# Shaping an antibody against a helical face of a DUF1922 protein

The surface we are looking at is mostly helical, with leucines and aromatic rings flanked by charged side chains. It belongs to a DUF1922 domain-containing protein from Methanomicrobiaceae, and our binder is an antibody Fv. Every structure here is computed, and each mutation's effect is inferred from how a prediction scores the interface, so nothing is measured.

The target: MYRVIRCPGCQTFTYVDPYQHWKLCHICGEVIDASRAPVYLEVLNHRDADDLICRLESFLNDVGREDLDEDEKSKLRSEYTRWVRSRMT

The starting antibody: VH: QVQLVQSGAEVKKPGSSVKVSCKASGGNFRYFALSWVRQAPGQGLEWMGGILIASGETNYAQKFQGRVTITADESTSTAYMELSSLRSEDTAVYYCARGLHPFFFSPVFSASGTDIWGQGTTVTVSS VL: QSALTQPASVSASPGQSITISCTGTSSDIGDGDYVSWYQQHPGKAPKLLIFDVSKRASGVSHRFSGSKSGNTASLTISGLQAEDEADYYCASYDDSVSDVFGTGTKVTVL

The predicted pose of the binder on its target:
Amino acid sequence: MYRVIRCPGCQTFTYVDPYQHWKLCHICGEVIDASRAPVYLEVLNHRDADDLICRLESFLNDVGREDLDEDEKSKLRSEYTRWVRSRMT
Amino acid sequence: QVQLVQSGAEVKKPGSSVKVSCKASGGNFRYFALSWVRQAPGQGLEWMGGILIASGETNYAQKFQGRVTITADESTSTAYMELSSLRSEDTAVYYCARGLHPFFFSPVFSASGTDIWGQGTTVTVSS
Amino acid sequence: QSALTQPASVSASPGQSITISCTGTSSDIGDGDYVSWYQQHPGKAPKLLIFDVSKRASGVSHRFSGSKSGNTASLTISGLQAEDEADYYCASYDDSVSDVFGTGTKVTVL
Repeated sequence: MYRVIRCPGCQTFTYVDPYQHWKLCHICGEVIDASRAPVYLEVLNHRDADDLICRLESFLNDVGREDLDEDEKSKLRSEYTRWVRSRMT
Repeated sequence: QVQLVQSGAEVKKPGSSVKVSCKASGGNFRYFALSWVRQAPGQGLEWMGGILIASGETNYAQKFQGRVTITADESTSTAYMELSSLRSEDTAVYYCARGLHPFFFSPVFSASGTDIWGQGTTVTVSS
Repeated sequence: QSALTQPASVSASPGQSITISCTGTSSDIGDGDYVSWYQQHPGKAPKLLIFDVSKRASGVSHRFSGSKSGNTASLTISGLQAEDEADYYCASYDDSVSDVFGTGTKVTVL
């Protein structure tokens, strides 16, 4: 599973593959400890990670917010899982 | 600010087709979820279908399946709804609306939580 | 196919509070977290008031509040004003098919 995370330095969205332990933030240059970073969402592939990040950034910018609330994060995880299951059947 | 501007009023004969446009300005159109909702005179709101722009995935209400086609053109930031085999009961105001949530990976939630609406397009079907 | 059931009309005097019910099933309102409410004045496009059951849309007065219990969602308008005279629609996601609107409620300010 790819893990969508936020940079602890600048809060930009990024992702790590299942085997990455470290990631250099492409915005602020902070070295992110991938083993300790809170997981925003787990996704099957990098295309889903890219798409999700773009959707999140577009939405947050449009509404002038810095983050989803916890209820919205829970809904996001549920809807992704539901979508993946519908594709497998 | 995101805005949706629709094409003008249309008068159509029974058996013909209509194609209503919905042009977006502001925001990132690729990541919009758009719905089409109609309202007959003196009646309630009726969801027709929706589209996720990025994937091109569509979902249509069963009532309109086979008669409605929803498309989008990213190069012009414009979505379209085409309704064929028009009848007098298709006389209504047709709205496009943007879905509020980024959480929908399919167009099954398009009308729920729509924060931006077009001005509406009146389609009159008369013989 | 099922529409969400709303009362046809509700009326009250200025300053009073009203509650509009929106009743569905476990597959839309009961289990879902996607209830929204719209206000529509004559000749105008609908305006989003409430989304995600209880969250107010940007710029919407705190006089509007939303809640849910079982298969019924509720919109409450407190401190009723003349401009609140409009049609009100709930909407939800039908788990198996598509988005669903309520039957609509005409609010009259006496």

Numbering runs sequentially along each chain. At the start, heavy-chain CDR-H3 lies across target Phe59, Leu76 and Trp83, while the light chain meets the charged residues around target Lys75. We compare each mutant with the reference, the best design so far.

## Mutant 1

We begin with heavy-chain Ser106Gly/Pro107Gly and light-chain Ala57Pro. Ser106 grazes target Trp83, and the other two make no steady contact. Predicted affinity falls, and the antibody has no reliable placement. The glycines may loosen the loop, or the proline may strain the light chain.

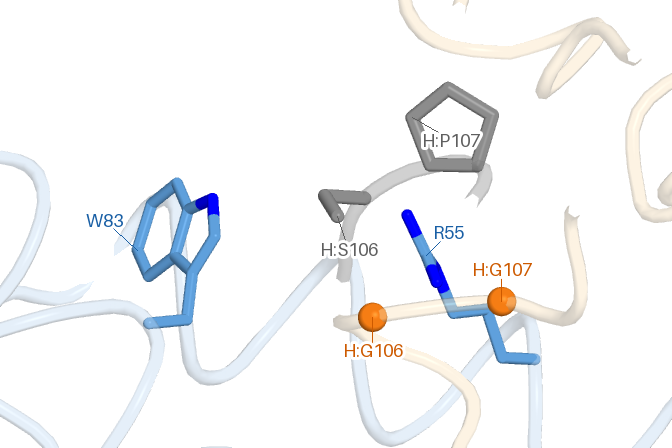
Heavy-chain Ser106Gly/Pro107Gly is overlaid on the reference pose near target Arg55 and Trp83, with old side chains gray, new ones orange and the target blue. Each close-up shows one of several predicted models, with close polar atoms joined by dashes; the text goes by what most predictions agree on, which may be fewer bonds.

## Mutant 2

Next comes heavy-chain Tyr31Ala/Leu52Phe/Phe104His. Tyr31 rests against target Cys54, Arg55 and Ser58. Leu52 brushes target Arg55, to which the Phe104 backbone hydrogen-bonds. The mutant is inferior by the score, with an uncertain pose. Shrinking one ring and making another polar may cost hydrophobic contact.

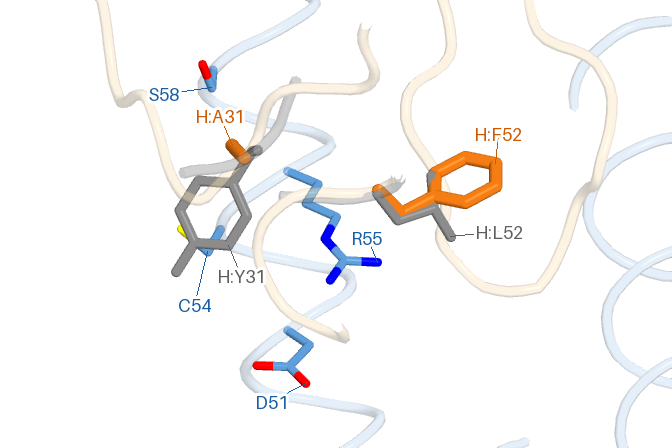
Heavy-chain Tyr31Ala/Leu52Phe appears with target Asp51, Cys54, Arg55 and Ser58.

## Mutant 3

Heavy-chain Asn28Trp/Ser106Ile enlarges two residues that only skim target Ser58 and Trp83, respectively. Predicted affinity drops. No dependable pose emerges, so crowding is only a guess.

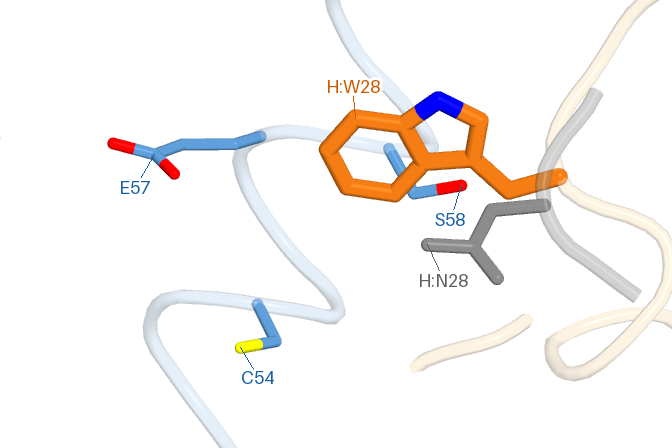
Heavy-chain Asn28Trp is shown beside target Cys54, Glu57 and Ser58.

## Mutant 4

Now take heavy-chain Tyr31Ser with light-chain Tyr93Ser. The first tyrosine covers target Cys54, Arg55 and Ser58, and the second leans on target Arg82. By the score, the pair is inferior. The pose is unresolved, perhaps because serines cannot replace two broad rings lying against arginines.

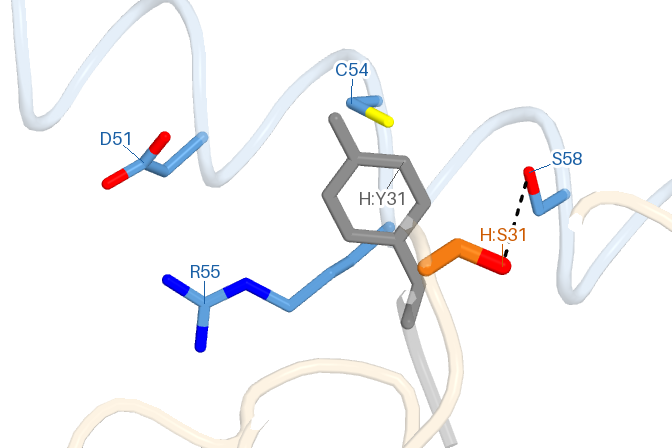
Heavy-chain Tyr31Ser faces target Asp51, Cys54, Arg55 and Ser58.

## Mutant 5

Here we combine heavy-chain Phe32Tyr/Leu52Pro with light-chain Tyr34Ile. Phe32 and Leu52 lightly touch target Asp62 and Arg55, while Tyr34 lies against target Lys75 and Glu79. Predicted affinity falls, with no settled pose. Isoleucine offers those charges no polar partner, though either heavy-chain mutation could be responsible.

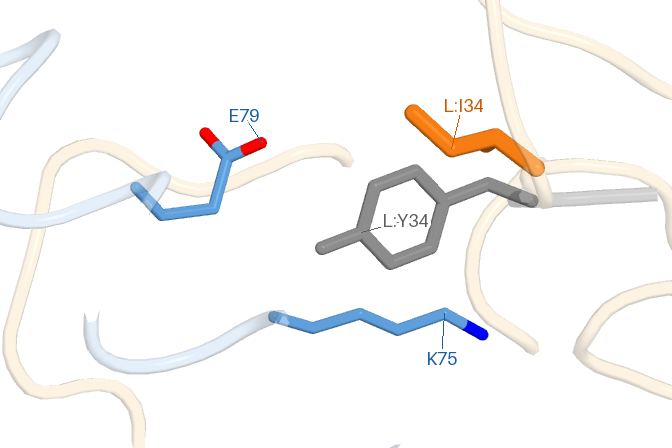
Light-chain Tyr34Ile is overlaid on the reference pose by target Lys75 and Glu79.

## Mutant 6

Heavy-chain Pro102Phe/Phe104Gly/Ser106Asp rewrites CDR-H3. Pro102 sits against target Arg55 and Phe59, the Phe104 backbone bonds to Arg55, and Ser106 grazes target Trp83. The result is inferior by the score and cannot be placed reliably. Losing a rigid proline while adding a glycine may unsettle the loop.

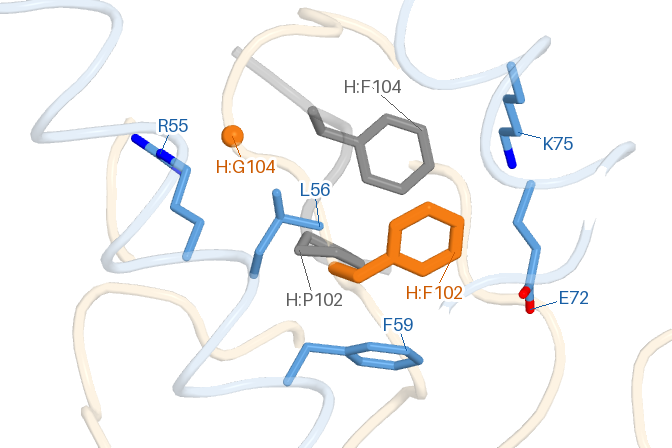
Heavy-chain Pro102Phe/Phe104Gly is drawn with target Arg55, Leu56, Phe59, Glu72 and Lys75.

## Mutant 7

Consider heavy-chain Phe109Met with light-chain Tyr34Asp. Phe109 has no steady target contact, whereas Tyr34 meets target Lys75 and Glu79. Predicted affinity declines, and the pose is uncertain. Aspartate could attract the lysine or repel the glutamate, and Phe109 may support its own loop.

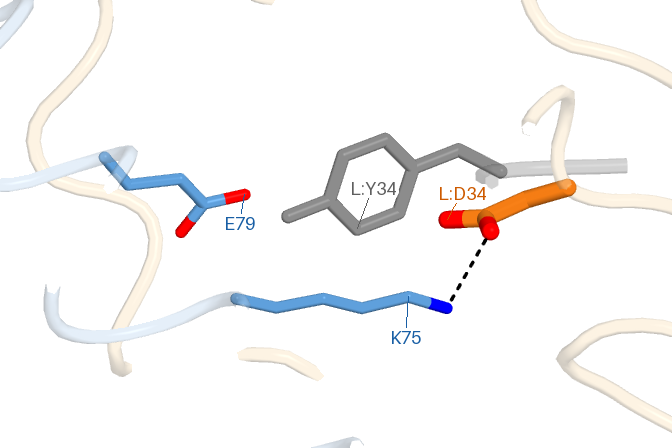
Light-chain Tyr34Asp sits near target Lys75 and Glu79.

## Mutant 8

In CDR-H1 we make heavy-chain Gly27Tyr/Tyr31Gln. Gly27 just reaches target Asp62, and Tyr31 covers target Cys54, Arg55 and Ser58. This mutant is inferior by the score. It has no convincing pose, possibly because the loop needs glycine's backbone freedom.

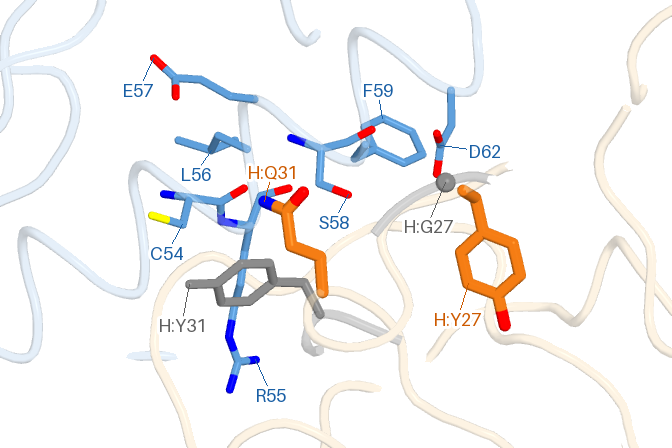
Heavy-chain Gly27Tyr/Tyr31Gln is overlaid on the reference pose along target Cys54 through Phe59 and Asp62.

## Mutant 9

Light-chain Tyr34Asp returns, now with heavy-chain Leu100Val. Tyr34 contacts target Lys75 and Glu79, and Leu100 contacts target Phe59. Down goes predicted affinity, without a trustworthy pose. Valine may fall short of Phe59, but we cannot separate its effect from the aspartate's.

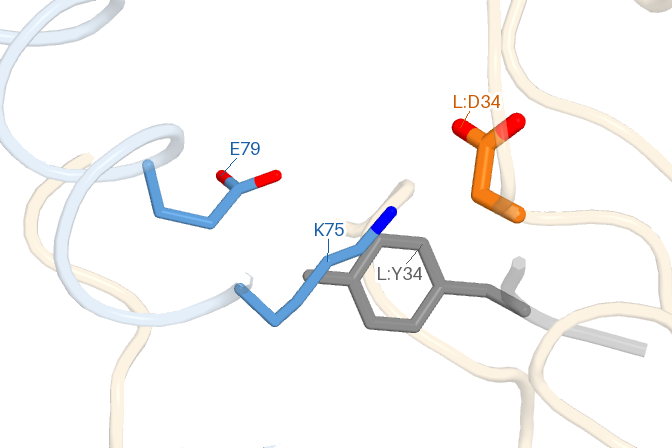
Light-chain Tyr34Asp is shown with target Lys75 and Glu79.

## Mutant 10

We turn to heavy-chain Leu52Tyr/Arg98Ile/Phe109Leu. Leu52 brushes target Arg55, Arg98 forms a salt bridge with target Asp62, and Phe109 makes no steady contact. The combination is inferior by the score, its placement unclear. Isoleucine cannot keep that salt bridge, which may contribute.

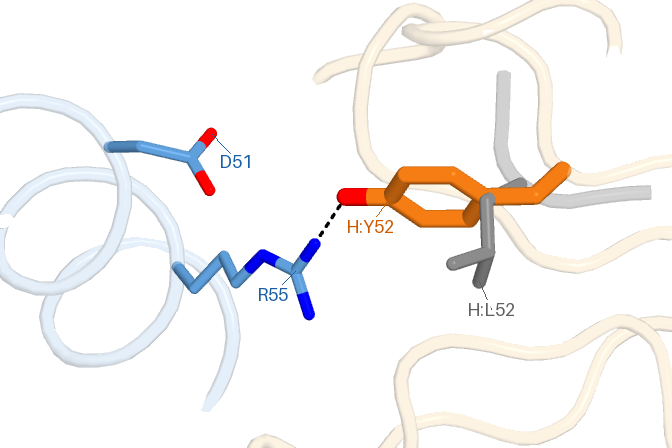
Heavy-chain Leu52Tyr lies near target Asp51 and Arg55.

## Mutant 11

Next is heavy-chain Leu100Met/Phe105Arg. Leu100 touches target Phe59. Phe105 nestles among target Leu52, Leu76, Glu79, Tyr80 and Trp83, with a backbone hydrogen bond to Trp83. Predicted affinity falls, and no firm pose appears. A charge probably suits this largely hydrophobic pocket poorly.

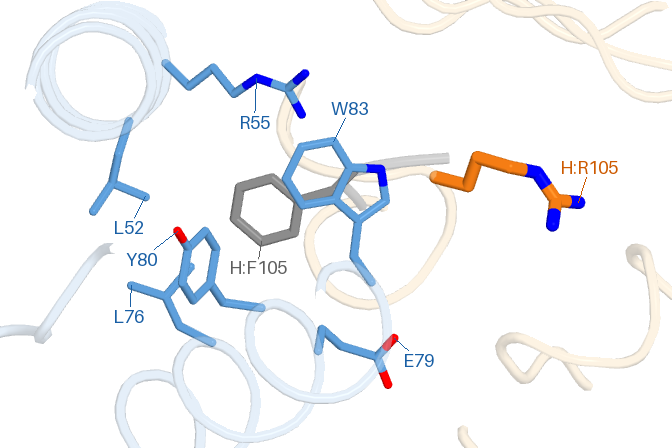
Heavy-chain Phe105Arg is overlaid on the reference pose among target Leu52, Arg55, Leu76, Glu79, Tyr80 and Trp83.

## Mutant 12

Heavy-chain Ile53Pro/Ser106Gly/Pro107Gly revisits the glycine pair with a mutation in CDR-H2. Of the old residues, only Ser106 reaches the target, grazing Trp83. The mutant is far superior by the score and becomes the reference.

The pose shifts. The Gly106 backbone hydrogen-bonds to target Glu79, Gly107 brushes Trp83, and Pro53 has no steady contact. Heavy-chain Asn28 and Tyr31 gain target Phe59, and Asn28 hydrogen-bonds to target Asp62. In exchange, heavy-chain Arg98 loses its salt bridge, Tyr31 leaves target Cys54, and Phe103 leaves target Glu72.

The glycines plausibly let CDR-H3 settle differently. Yet mutant 1 has them too, so their company matters: Pro53 may help, light-chain Pro57 may hurt, or both.

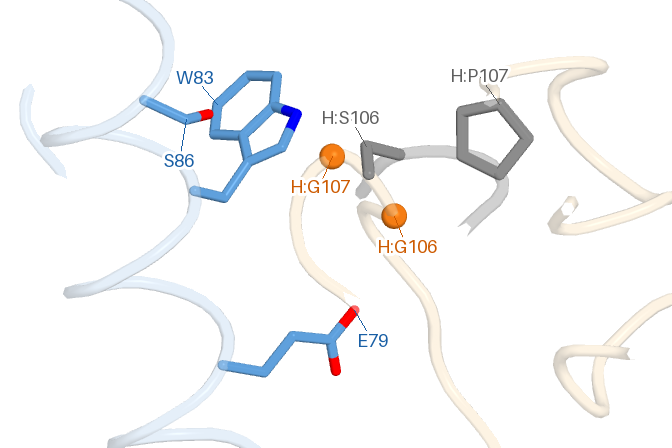
Heavy-chain Ser106Gly/Pro107Gly is shown with target Glu79, Trp83 and Ser86.

## Mutant 13

On this background we try heavy-chain Tyr31Asn with light-chain Tyr34Asp. Tyr31 now lies against target Arg55 and Phe59, and Tyr34 against target Lys75. Predicted affinity rises, and both mutations join the reference.

Asn31 keeps the Phe59 contact, while Asp34 forms a salt bridge with Lys75. That charge pairing is an attractive explanation, although neither mutation is tested alone. The same aspartate appears in inferior mutants 7 and 9, so its value may depend on the shifted pose or on the accompanying mutations.

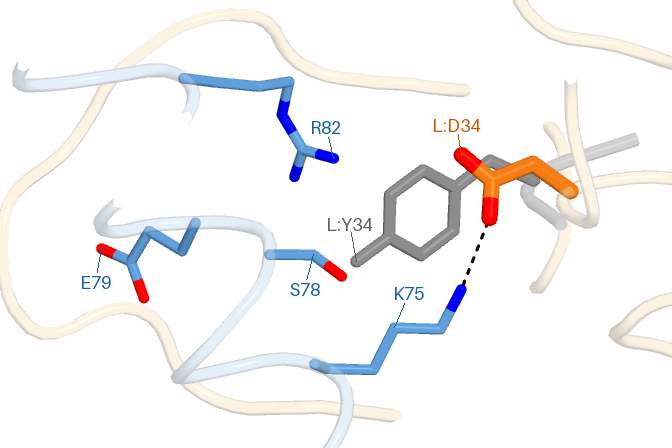
Light-chain Tyr34Asp appears with target Lys75, Ser78, Glu79 and Arg82.

## Mutant 14

Now we pair heavy-chain Pro102Gly with light-chain Asp34Asn. Pro102 rests on target Phe59 and Glu72, and Asp34 bridges to target Lys75. Predicted affinity falls sharply, and the pose becomes unreliable. Asparagine removes the charge and glycine removes the ring's contact and rigidity, so either could explain it.

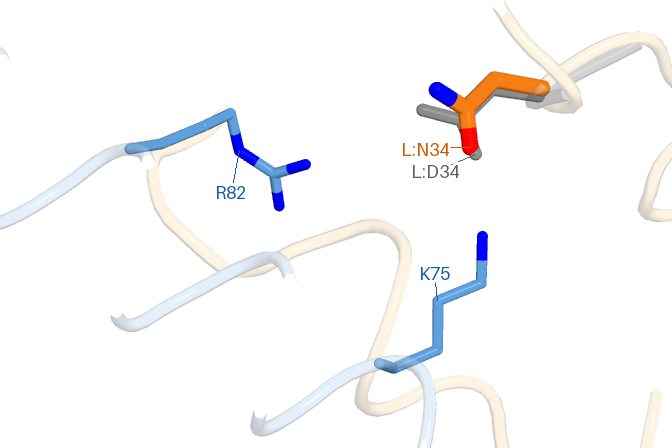
Light-chain Asp34Asn is overlaid on the reference pose near target Lys75 and Arg82.

## Mutant 15

Take heavy-chain Asn28Leu/Phe104Tyr. Asn28 touches target Phe59 and Val63 and hydrogen-bonds to Asp62. Phe104 sits among target Leu52, Arg55, Leu56, Phe59, Leu68 and Leu76, its backbone bonding to Arg55 and Glu79. By the score, the mutant is far inferior.

Leu28 touches the same neighbors but loses the hydrogen bond, and Tyr104 loses only Leu68. Heavy-chain Phe105 gains target Asp48, Pro102 leaves target Glu72, and light-chain Asp52 comes near the like-charged target Asp71. The missing bond and a hydroxyl among leucines may both cost something, though these modest changes do not fully explain so large a drop.

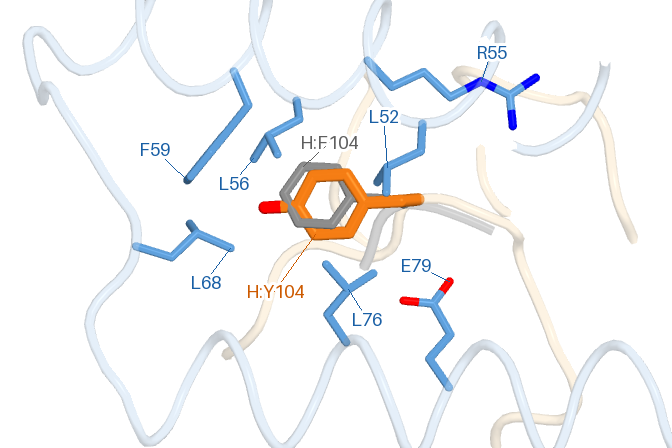
Heavy-chain Phe104Tyr is drawn among target Leu52, Arg55, Leu56, Phe59, Leu68, Leu76 and Glu79.

## What this surface asks for

The best design is mutant 13, carrying heavy-chain Tyr31Asn/Ile53Pro/Ser106Gly/Pro107Gly and light-chain Tyr34Asp. It is far superior to the start by the score, with a confidently predicted interface.

Its sequence: VH: QVQLVQSGAEVKKPGSSVKVSCKASGGNFRNFALSWVRQAPGQGLEWMGGILPASGETNYAQKFQGRVTITADESTSTAYMELSSLRSEDTAVYYCARGLHPFFFGGVFSASGTDIWGQGTTVTVSS VL: QSALTQPASVSASPGQSITISCTGTSSDIGDGDDVSWYQQHPGKAPKLLIFDVSKRASGVSHRFSGSKSGNTASLTISGLQAEDEADYYCASYDDSVSDVFGTGTKVTVL

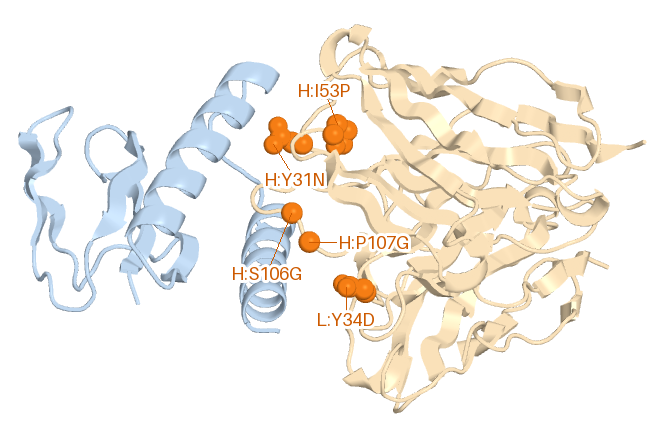
The final complex shows the target in pale blue, the antibody in pale orange and the mutated side chains as orange spheres.

The predictions favor two nonpolar rings at the center: heavy-chain Phe104 against target Phe59 and its neighboring leucines, and Phe105 in the pocket lined by target Leu41, Leu52, Leu76, Tyr80 and Trp83. Around them, they favor heavy-chain Pro102 against target Phe59, glycines at 106 and 107 in combination with Pro53, and backbone hydrogen bonds to target Glu79.

At the rim, they favor polar partners: heavy-chain Asn28 for target Asp62, light-chain Asp34 and Asp52 for target Lys75, and light-chain Lys55 for target Asp71. Since every mutant combines mutations, the cautions are inferences: avoid polar or charged replacements for the central rings, replacing heavy-chain Pro102, and stripping the rim of its hydrogen bond or salt bridges.